The target is a HEAT repeat domain-containing protein from Chloroflexota, or possibly one domain of it. The binding site is mostly helical, taking in Arg13 and residues from Thr33 to Tyr63.

Target sequence: MRDPLEIWLQRLRDPDSATRRQAIRQIELIGDTRALGALASLFALDPDLEIRKLAQSVGKAIYQAAERRRANERLAAPPSDPRLKRS

Starting binder, a nanobody numbered sequentially along its chain: QVQLVESGGGLVQSGDSLRLSCTASGRTSILQLMGWYRQAPGKRRELVADITRDGSANYADSVKGRFTISRDNTKDTVYLQMNSLKPEDTAVYYCNAVDLRSFTAYWGKGTQVTVSS

Predicted starting complex, target first:
Amino acid sequence: MRDPLEIWLQRLRDPDSATRRQAIRQIELIGDTRALGALASLFALDPDLEIRKLAQSVGKAIYQAAERRRANERLAAPPSDPRLKRS
Amino acid sequence: QVQLVESGGGLVQSGDSLRLSCTASGRTSILQLMGWYRQAPGKRRELVADITRDGSANYADSVKGRFTISRDNTKDTVYLQMNSLKPEDTAVYYCNAVDLRSFTAYWGKGTQVTVSS
């Protein structure tokens, strides 16, 4: 059984921009940081301005969600010094 | 601003190895993703490999097992070790770096790799 992310990553190379757009939207729903390199490549190289803009916005969203997930994991860890203030 | 300078290209024979280097200067702390692209004559530029600041690497299918990307964050340098080179690897190789927070990309001027049969 193929990983769904791999299917959509392959479709990012489709010559049809509508197919690439659909693939980016599906990658956004999956939200996996493994896609960030491919999205950066689309932003860098895709001939369609709307595809470049979409790759950028989706890539930023995935990156930000990963940063939030990492921050939440730190909050779940035992505190090392209870006198530290949150700012 | 960020500047990227590649080195290590050249003319080699099929089966040989080369190591490319790319050194970043300027505001390099913002570069979460660095990598290599290549463009052969008459073809579109394509991703070869990239690597995150924490060391997660990804490769194009055509180079898996032959090429290795690595990164030294203390020198702001990314390397591409290219083994078992083939004539189809002939291209200009471009260093790329990306600030993933803003999706701002930076490019080197490229270094030529030519693999003769």

Every structure and outcome here is a computer prediction, not a laboratory measurement. Each round makes substitutions in the incumbent, the best design so far, and is judged against it.

## Round 1: T52Q

Q: The binder's Thr52, in CDR2, has no stable contact with the target. What does T52Q do?

A: The modelled interaction gets stronger, and Gln52 joins the incumbent. It only grazes target Thr33, though its longer polar side chain may help by reaching across the gap.

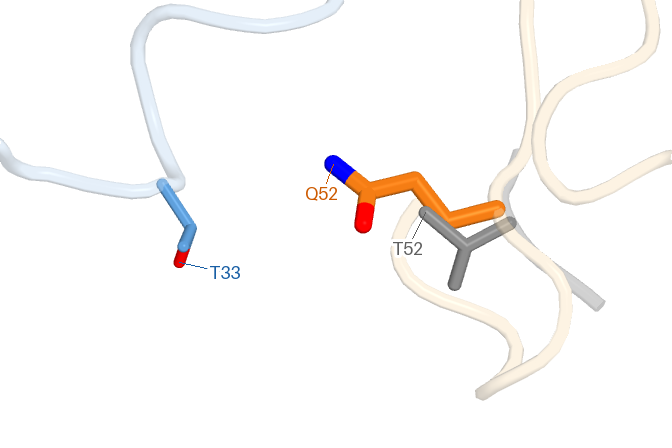
T52Q beside Thr33, with the old side chain gray, the new one orange and target residues blue. Here and below, any dashes link polar atoms that lie close in one sampled model; the text follows the consensus of the predictions, so the two can differ.

## Round 2: N58T

Q: Binder Asn58, also in CDR2, makes no lasting contact. How does N58T fare?

A: The modelled interaction is essentially unchanged, so Asn58 stays. Threonine does not engage the target either, which probably explains the indifference.

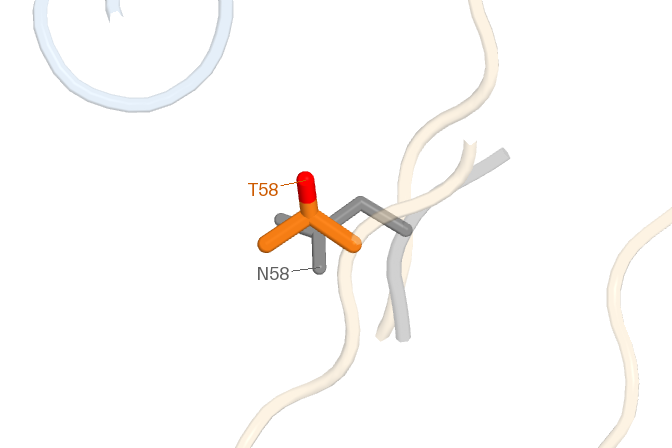
N58T, with no target residue near enough to draw.

## Round 3: S102D

Q: In CDR3, binder Ser102 hydrogen-bonds through its backbone to target Gln56. What follows from S102D?

A: The modelled interaction strengthens, and Asp102 is carried forward. The backbone bond persists, and the negative charge may suit nearby target Lys60. The binder's framework contacts also shift: Leu47 meets target Ser41 and Asp61 forms a salt bridge with target Arg13, while Tyr37 loses its hydrogen bond to Ser41 and both Tyr37 and Trp107 leave target Ala44.

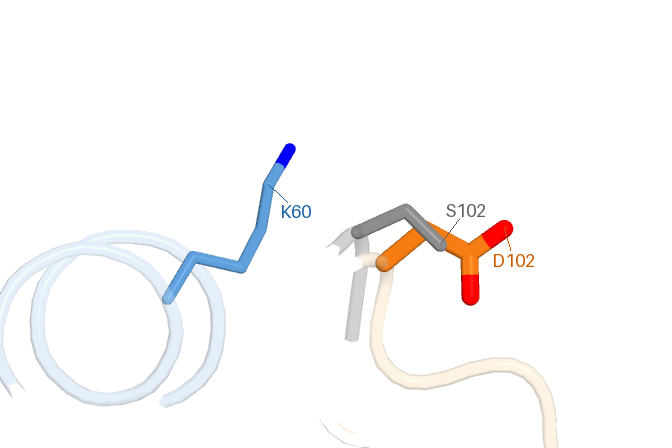
S102D near target Lys60.

## Round 4: Q52T

Q: In the incumbent, Gln52 now hydrogen-bonds to the backbone of target Thr33. What happens with Q52T?

A: The modelled interaction gets much weaker, so Gln52 remains. Threonine makes no stable contact, probably being too short, and the binder's Leu47 contact and Asp61 salt bridge both disappear.

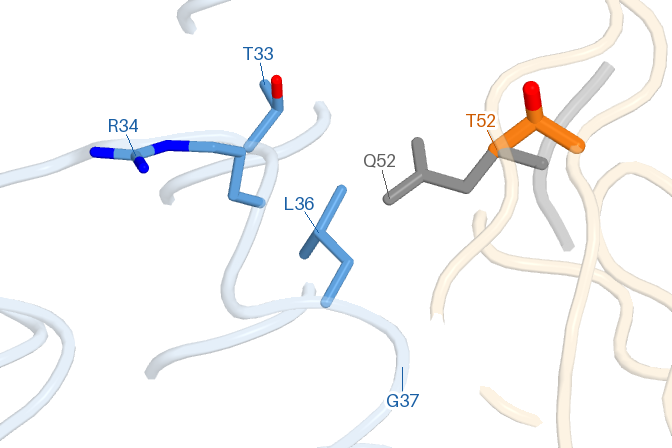
Q52T facing target Thr33, Arg34, Leu36 and Gly37.

## Round 5: D102F

Q: Binder Asp102 has a backbone hydrogen bond to target Gln56. What is the effect of D102F?

A: A weaker modelled interaction leaves Asp102 in place. Phenylalanine keeps the bond, but binder Leu47 leaves target Ser41. A bulky, uncharged ring may be a poorer neighbor for target Lys60.

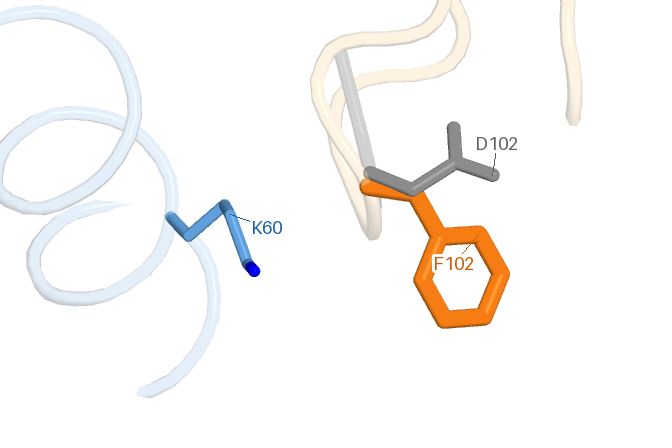
D102F near target Lys60.

## Round 6: D102E

Q: Starting from the same Asp102 and its bond to target Gln56, how does D102E compare?

A: The modelled interaction weakens, and the substitution is dropped. Glutamate gains a salt bridge with target Lys60 but gives up the backbone bond, and binder Tyr37 and Leu47 both leave target Ser41. Length seems to matter as well as charge.

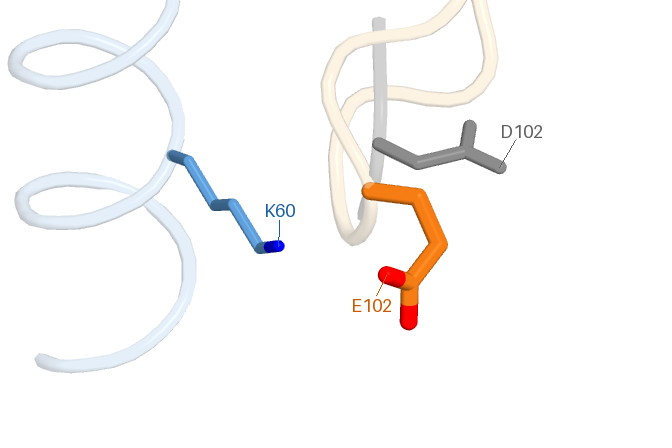
D102E near target Lys60.

## Round 7: L33M

Q: Binder Leu33, in CDR1, rests against target Gly37. What does L33M do?

A: Leu33 stays, because the modelled interaction becomes far weaker. Methionine still touches Gly37, but binder Tyr37 and Leu47 lose target Ser41. Glycine allows a close approach, so a longer side chain may unseat the neighboring framework.

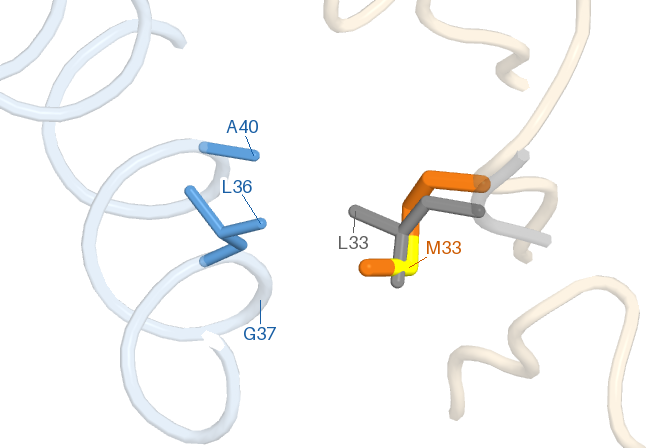
L33M beside target Leu36, Gly37 and Ala40.

## Round 8: Q52R

Q: Binder Gln52 bonds to the backbone of target Thr33. What comes of Q52R?

A: The modelled interaction weakens sharply, and Gln52 is kept. Arginine retains that bond and adds further hydrogen bonding and packing with Thr33. However, binder Gln32 stops packing against target Tyr63, and the Leu47 contact and Asp61 salt bridge are lost. The large, positive side chain may displace the binder.

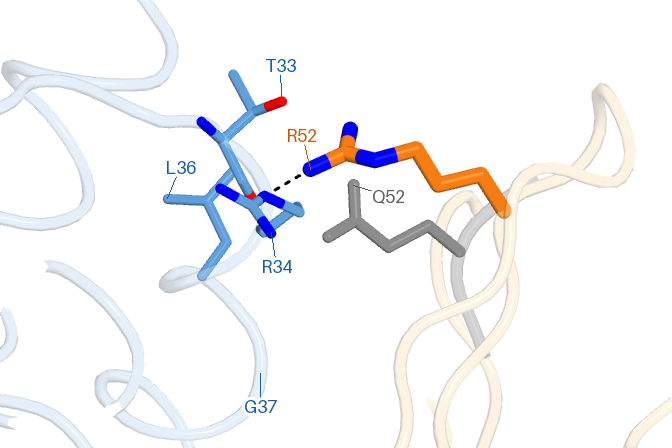
Q52R facing target Thr33, Arg34, Leu36 and Gly37.

## Round 9: Q32D

Q: In CDR1, binder Gln32 lies against target Tyr63 and hydrogen-bonds to it. How does Q32D fare?

A: The modelled interaction holds about steady, and the incumbent stands. Aspartate makes both contacts too, suggesting that either polar side chain can serve.

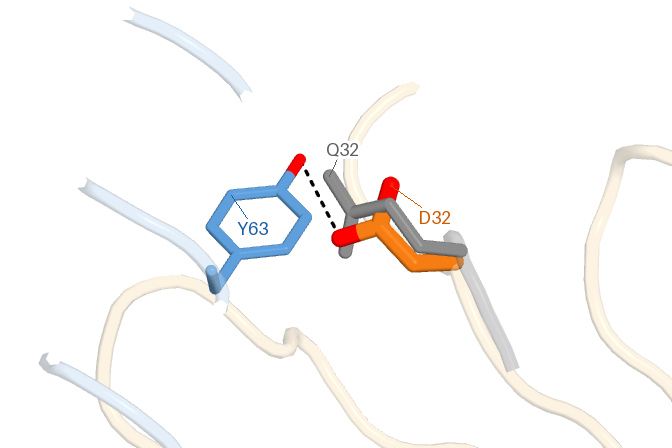
Q32D beside target Tyr63.

## Round 10: L100I

Q: Binder Leu100, in CDR3, nestles against target Leu36 and Tyr63. What happens with L100I?

A: The modelled interaction gets far weaker, so Leu100 stays. The variant cannot be placed reliably on the target, leaving no contacts to interpret. Isoleucine is similarly hydrophobic but branches closer to the backbone, which may not fit here.

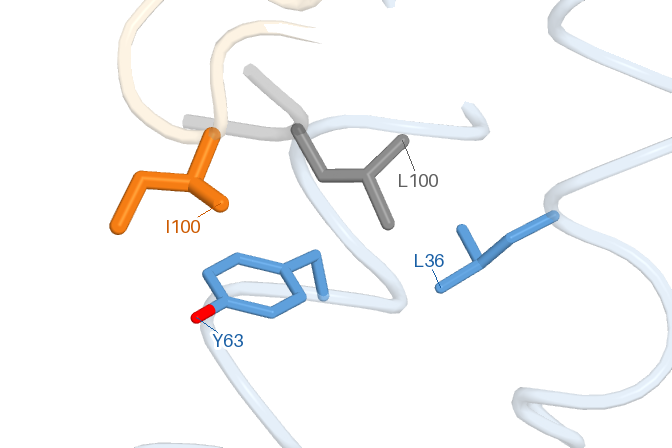
L100I beside target Leu36 and Tyr63.

## Round 11: R101W

Q: Binder Arg101 leans on target Tyr63. What is the effect of R101W?

A: The modelled interaction comes out weaker, and Arg101 remains. Tryptophan touches target Tyr63, Gln64 and Glu67 and adds a backbone hydrogen bond with Gln64, but binder Asp102 loses its bond to target Gln56. The ring may shift the loop, and arginine's charge may better suit Glu67.

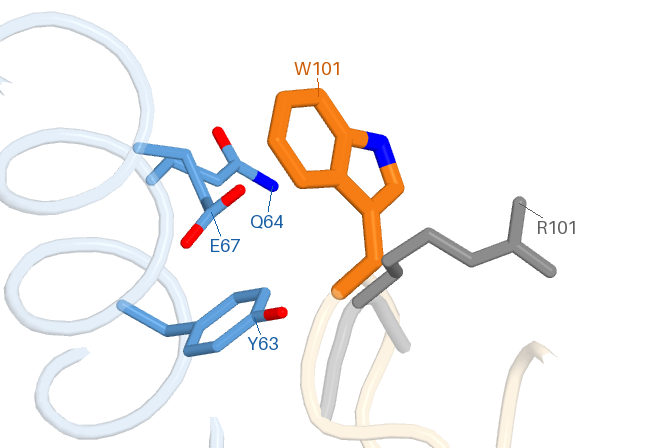
R101W beside target Tyr63, Gln64 and Glu67.

## Round 12: Q32K and L100E

Q: Binder Gln32 bonds to and touches target Tyr63, while Leu100 touches Leu36 and Tyr63. What do Q32K and L100E do together?

A: The modelled interaction is much weaker, and neither is adopted. No reliable binding arrangement emerges. A charge against hydrophobic Leu36 could be costly, but the two effects cannot be separated.

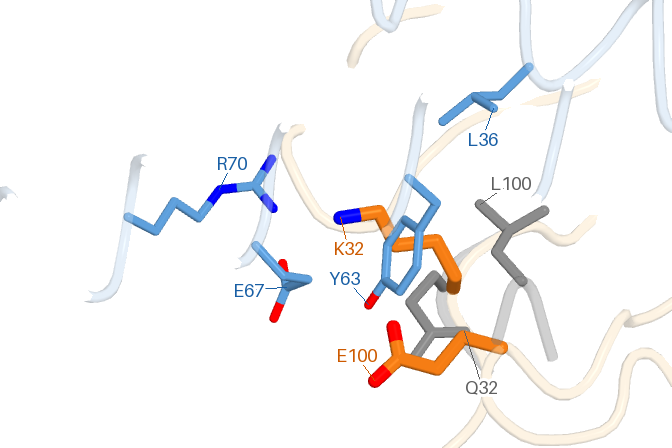
Q32K and L100E laid onto the earlier design's pose, near target Leu36, Tyr63, Glu67 and Arg70.

## Round 13: F103W and A105M

Q: In CDR3, binder Phe103 sits among target Leu39, Ala40, Phe43, Gln56, Gly59 and Lys60, while Ala105 has no stable contact. What follows from F103W with A105M?

A: The modelled interaction gets stronger, and both enter the incumbent. Trp103 touches the same residues, and Met105 reaches target Ala40, Phe43 and Ala44. Binder Tyr37 regains Ala44, though Asp102 loses its backbone bond. Greater hydrophobic coverage is a likely reason, but this round alone cannot divide the credit.

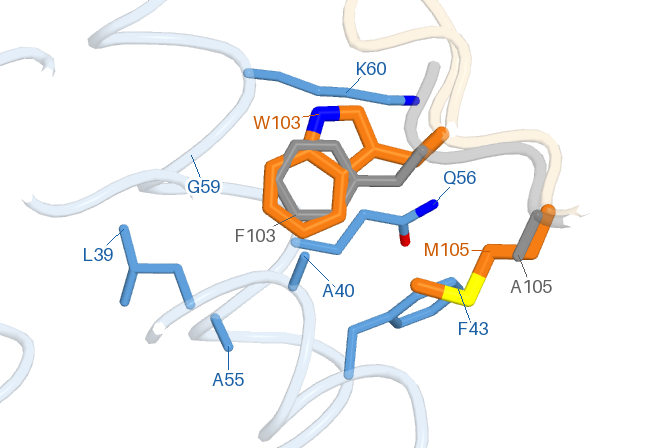
F103W and A105M among target Leu39, Ala40, Phe43, Ala55, Gln56, Gly59 and Lys60.

## Round 14: Q52T

Q: Binder Gln52 still bonds to the backbone of target Thr33. What does Q52T do in this incumbent?

A: The modelled interaction weakens, though less than in round 4, and Gln52 stays. Threonine again seems too short to make contact, and binder Asp50 leaves target Gly37.

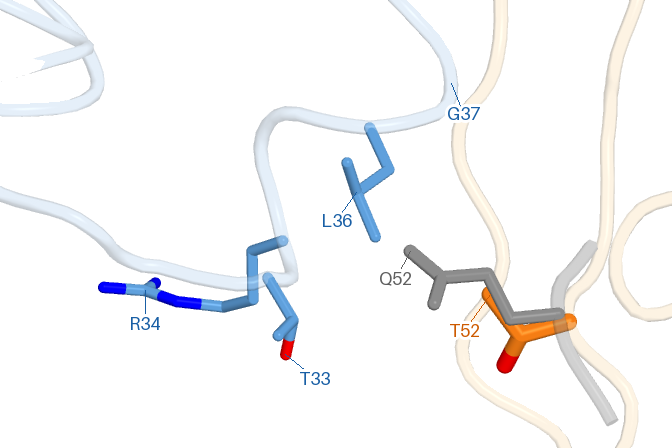
Q52T facing target Thr33, Arg34, Leu36 and Gly37.

## Round 15: L100N

Q: Binder Leu100 still touches target Leu36 and Tyr63. How does L100N fare?

A: Leu100 is retained, as the modelled interaction gets weaker. Asparagine touches and hydrogen-bonds to Tyr63 but lets go of Leu36. Binder Trp103 picks up Leu36 and a backbone bond to target Gln56, while binder Leu47, Asp50 and Arg101 lose contacts. Asparagine branches like leucine, but probably lacks the hydrophobicity that Leu36 favors.

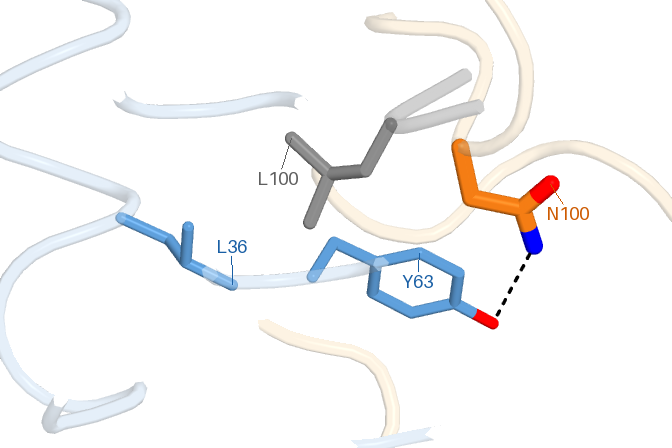
L100N beside target Leu36 and Tyr63.

## Round 16: W103I

Q: Binder Trp103 spans target Leu39, Ala40, Phe43, Gln56, Gly59 and Lys60. What happens with W103I?

A: The modelled interaction becomes far weaker, so Trp103 stays. Isoleucine reaches only Phe43, Gln56 and Lys60, and binder Asp50 leaves target Gly37. The smaller side chain apparently underfills the pocket.

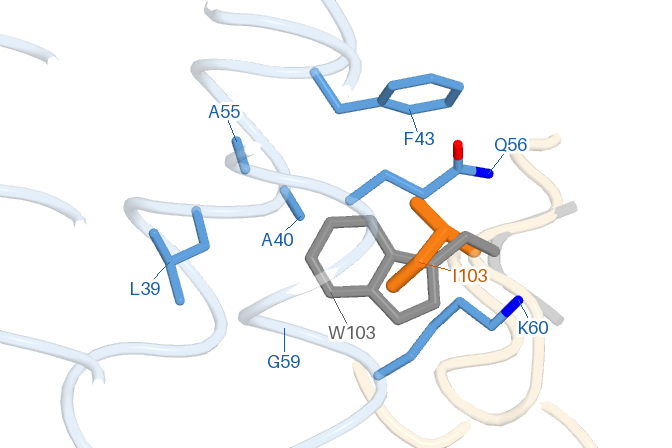
W103I among target Leu39, Ala40, Phe43, Ala55, Gln56, Gly59 and Lys60.

## Round 17: W103F

Q: With binder Trp103 in that same pocket, what does W103F do?

A: The modelled interaction barely changes, and the incumbent keeps Trp103. Phenylalanine makes the same contacts except target Leu39, and binder Asp102 recovers its bond to target Gln56. Since either ring serves alongside Met105, the gain in round 13 probably comes mainly from A105M.

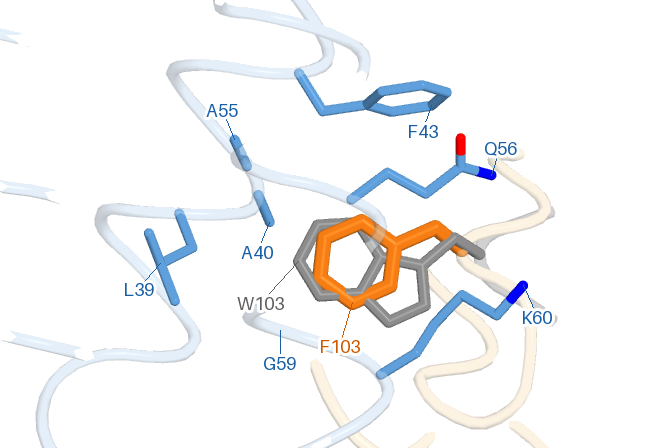
W103F among target Leu39, Ala40, Phe43, Ala55, Gln56, Gly59 and Lys60.

## What the predictions favor

The best design overall comes from round 13 and carries T52Q, S102D, F103W and A105M. Its modelled interaction is far stronger than the starting binder's, and its interface is predicted with confidence.

Final sequence: QVQLVESGGGLVQSGDSLRLSCTASGRTSILQLMGWYRQAPGKRRELVADIQRDGSANYADSVKGRFTISRDNTKDTVYLQMNSLKPEDTAVYYCNAVDLRDWTMYWGKGTQVTVSS

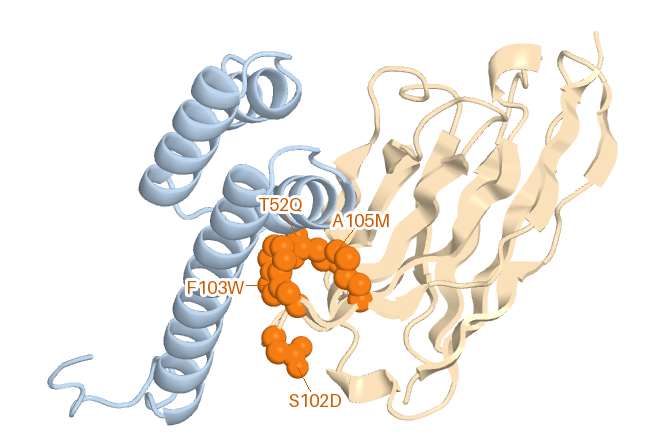
The final complex, with the target pale blue, the binder pale orange and side chains that differ from the start as orange spheres.

The predictions favor a hydrophobic core supplied by the binder's CDR3: an aromatic ring at 103 in the pocket around target Phe43 and Gly59, methionine at 105 over Ala40, Phe43 and Ala44, and leucine at 100 against Leu36 and Tyr63. The binder's Leu33 covers target Gly37, and its framework lies along Ser41, Ala44 and Leu45.

At the polar edges, they favor binder Gln52 reaching the backbone of target Thr33, Arg101 against Tyr63, and a short aspartate at 102 near Lys60. Binder position 32 accepts glutamine or aspartate, and 58 accepts asparagine or threonine.

They disfavor shrinking 103 to isoleucine, replacing either leucine with the residues tried, and shortening 52. They also warn against adding local contacts at the expense of the wider fit: Arg52, Trp101 and Glu102 each make new bonds, yet each weakens the modelled interaction.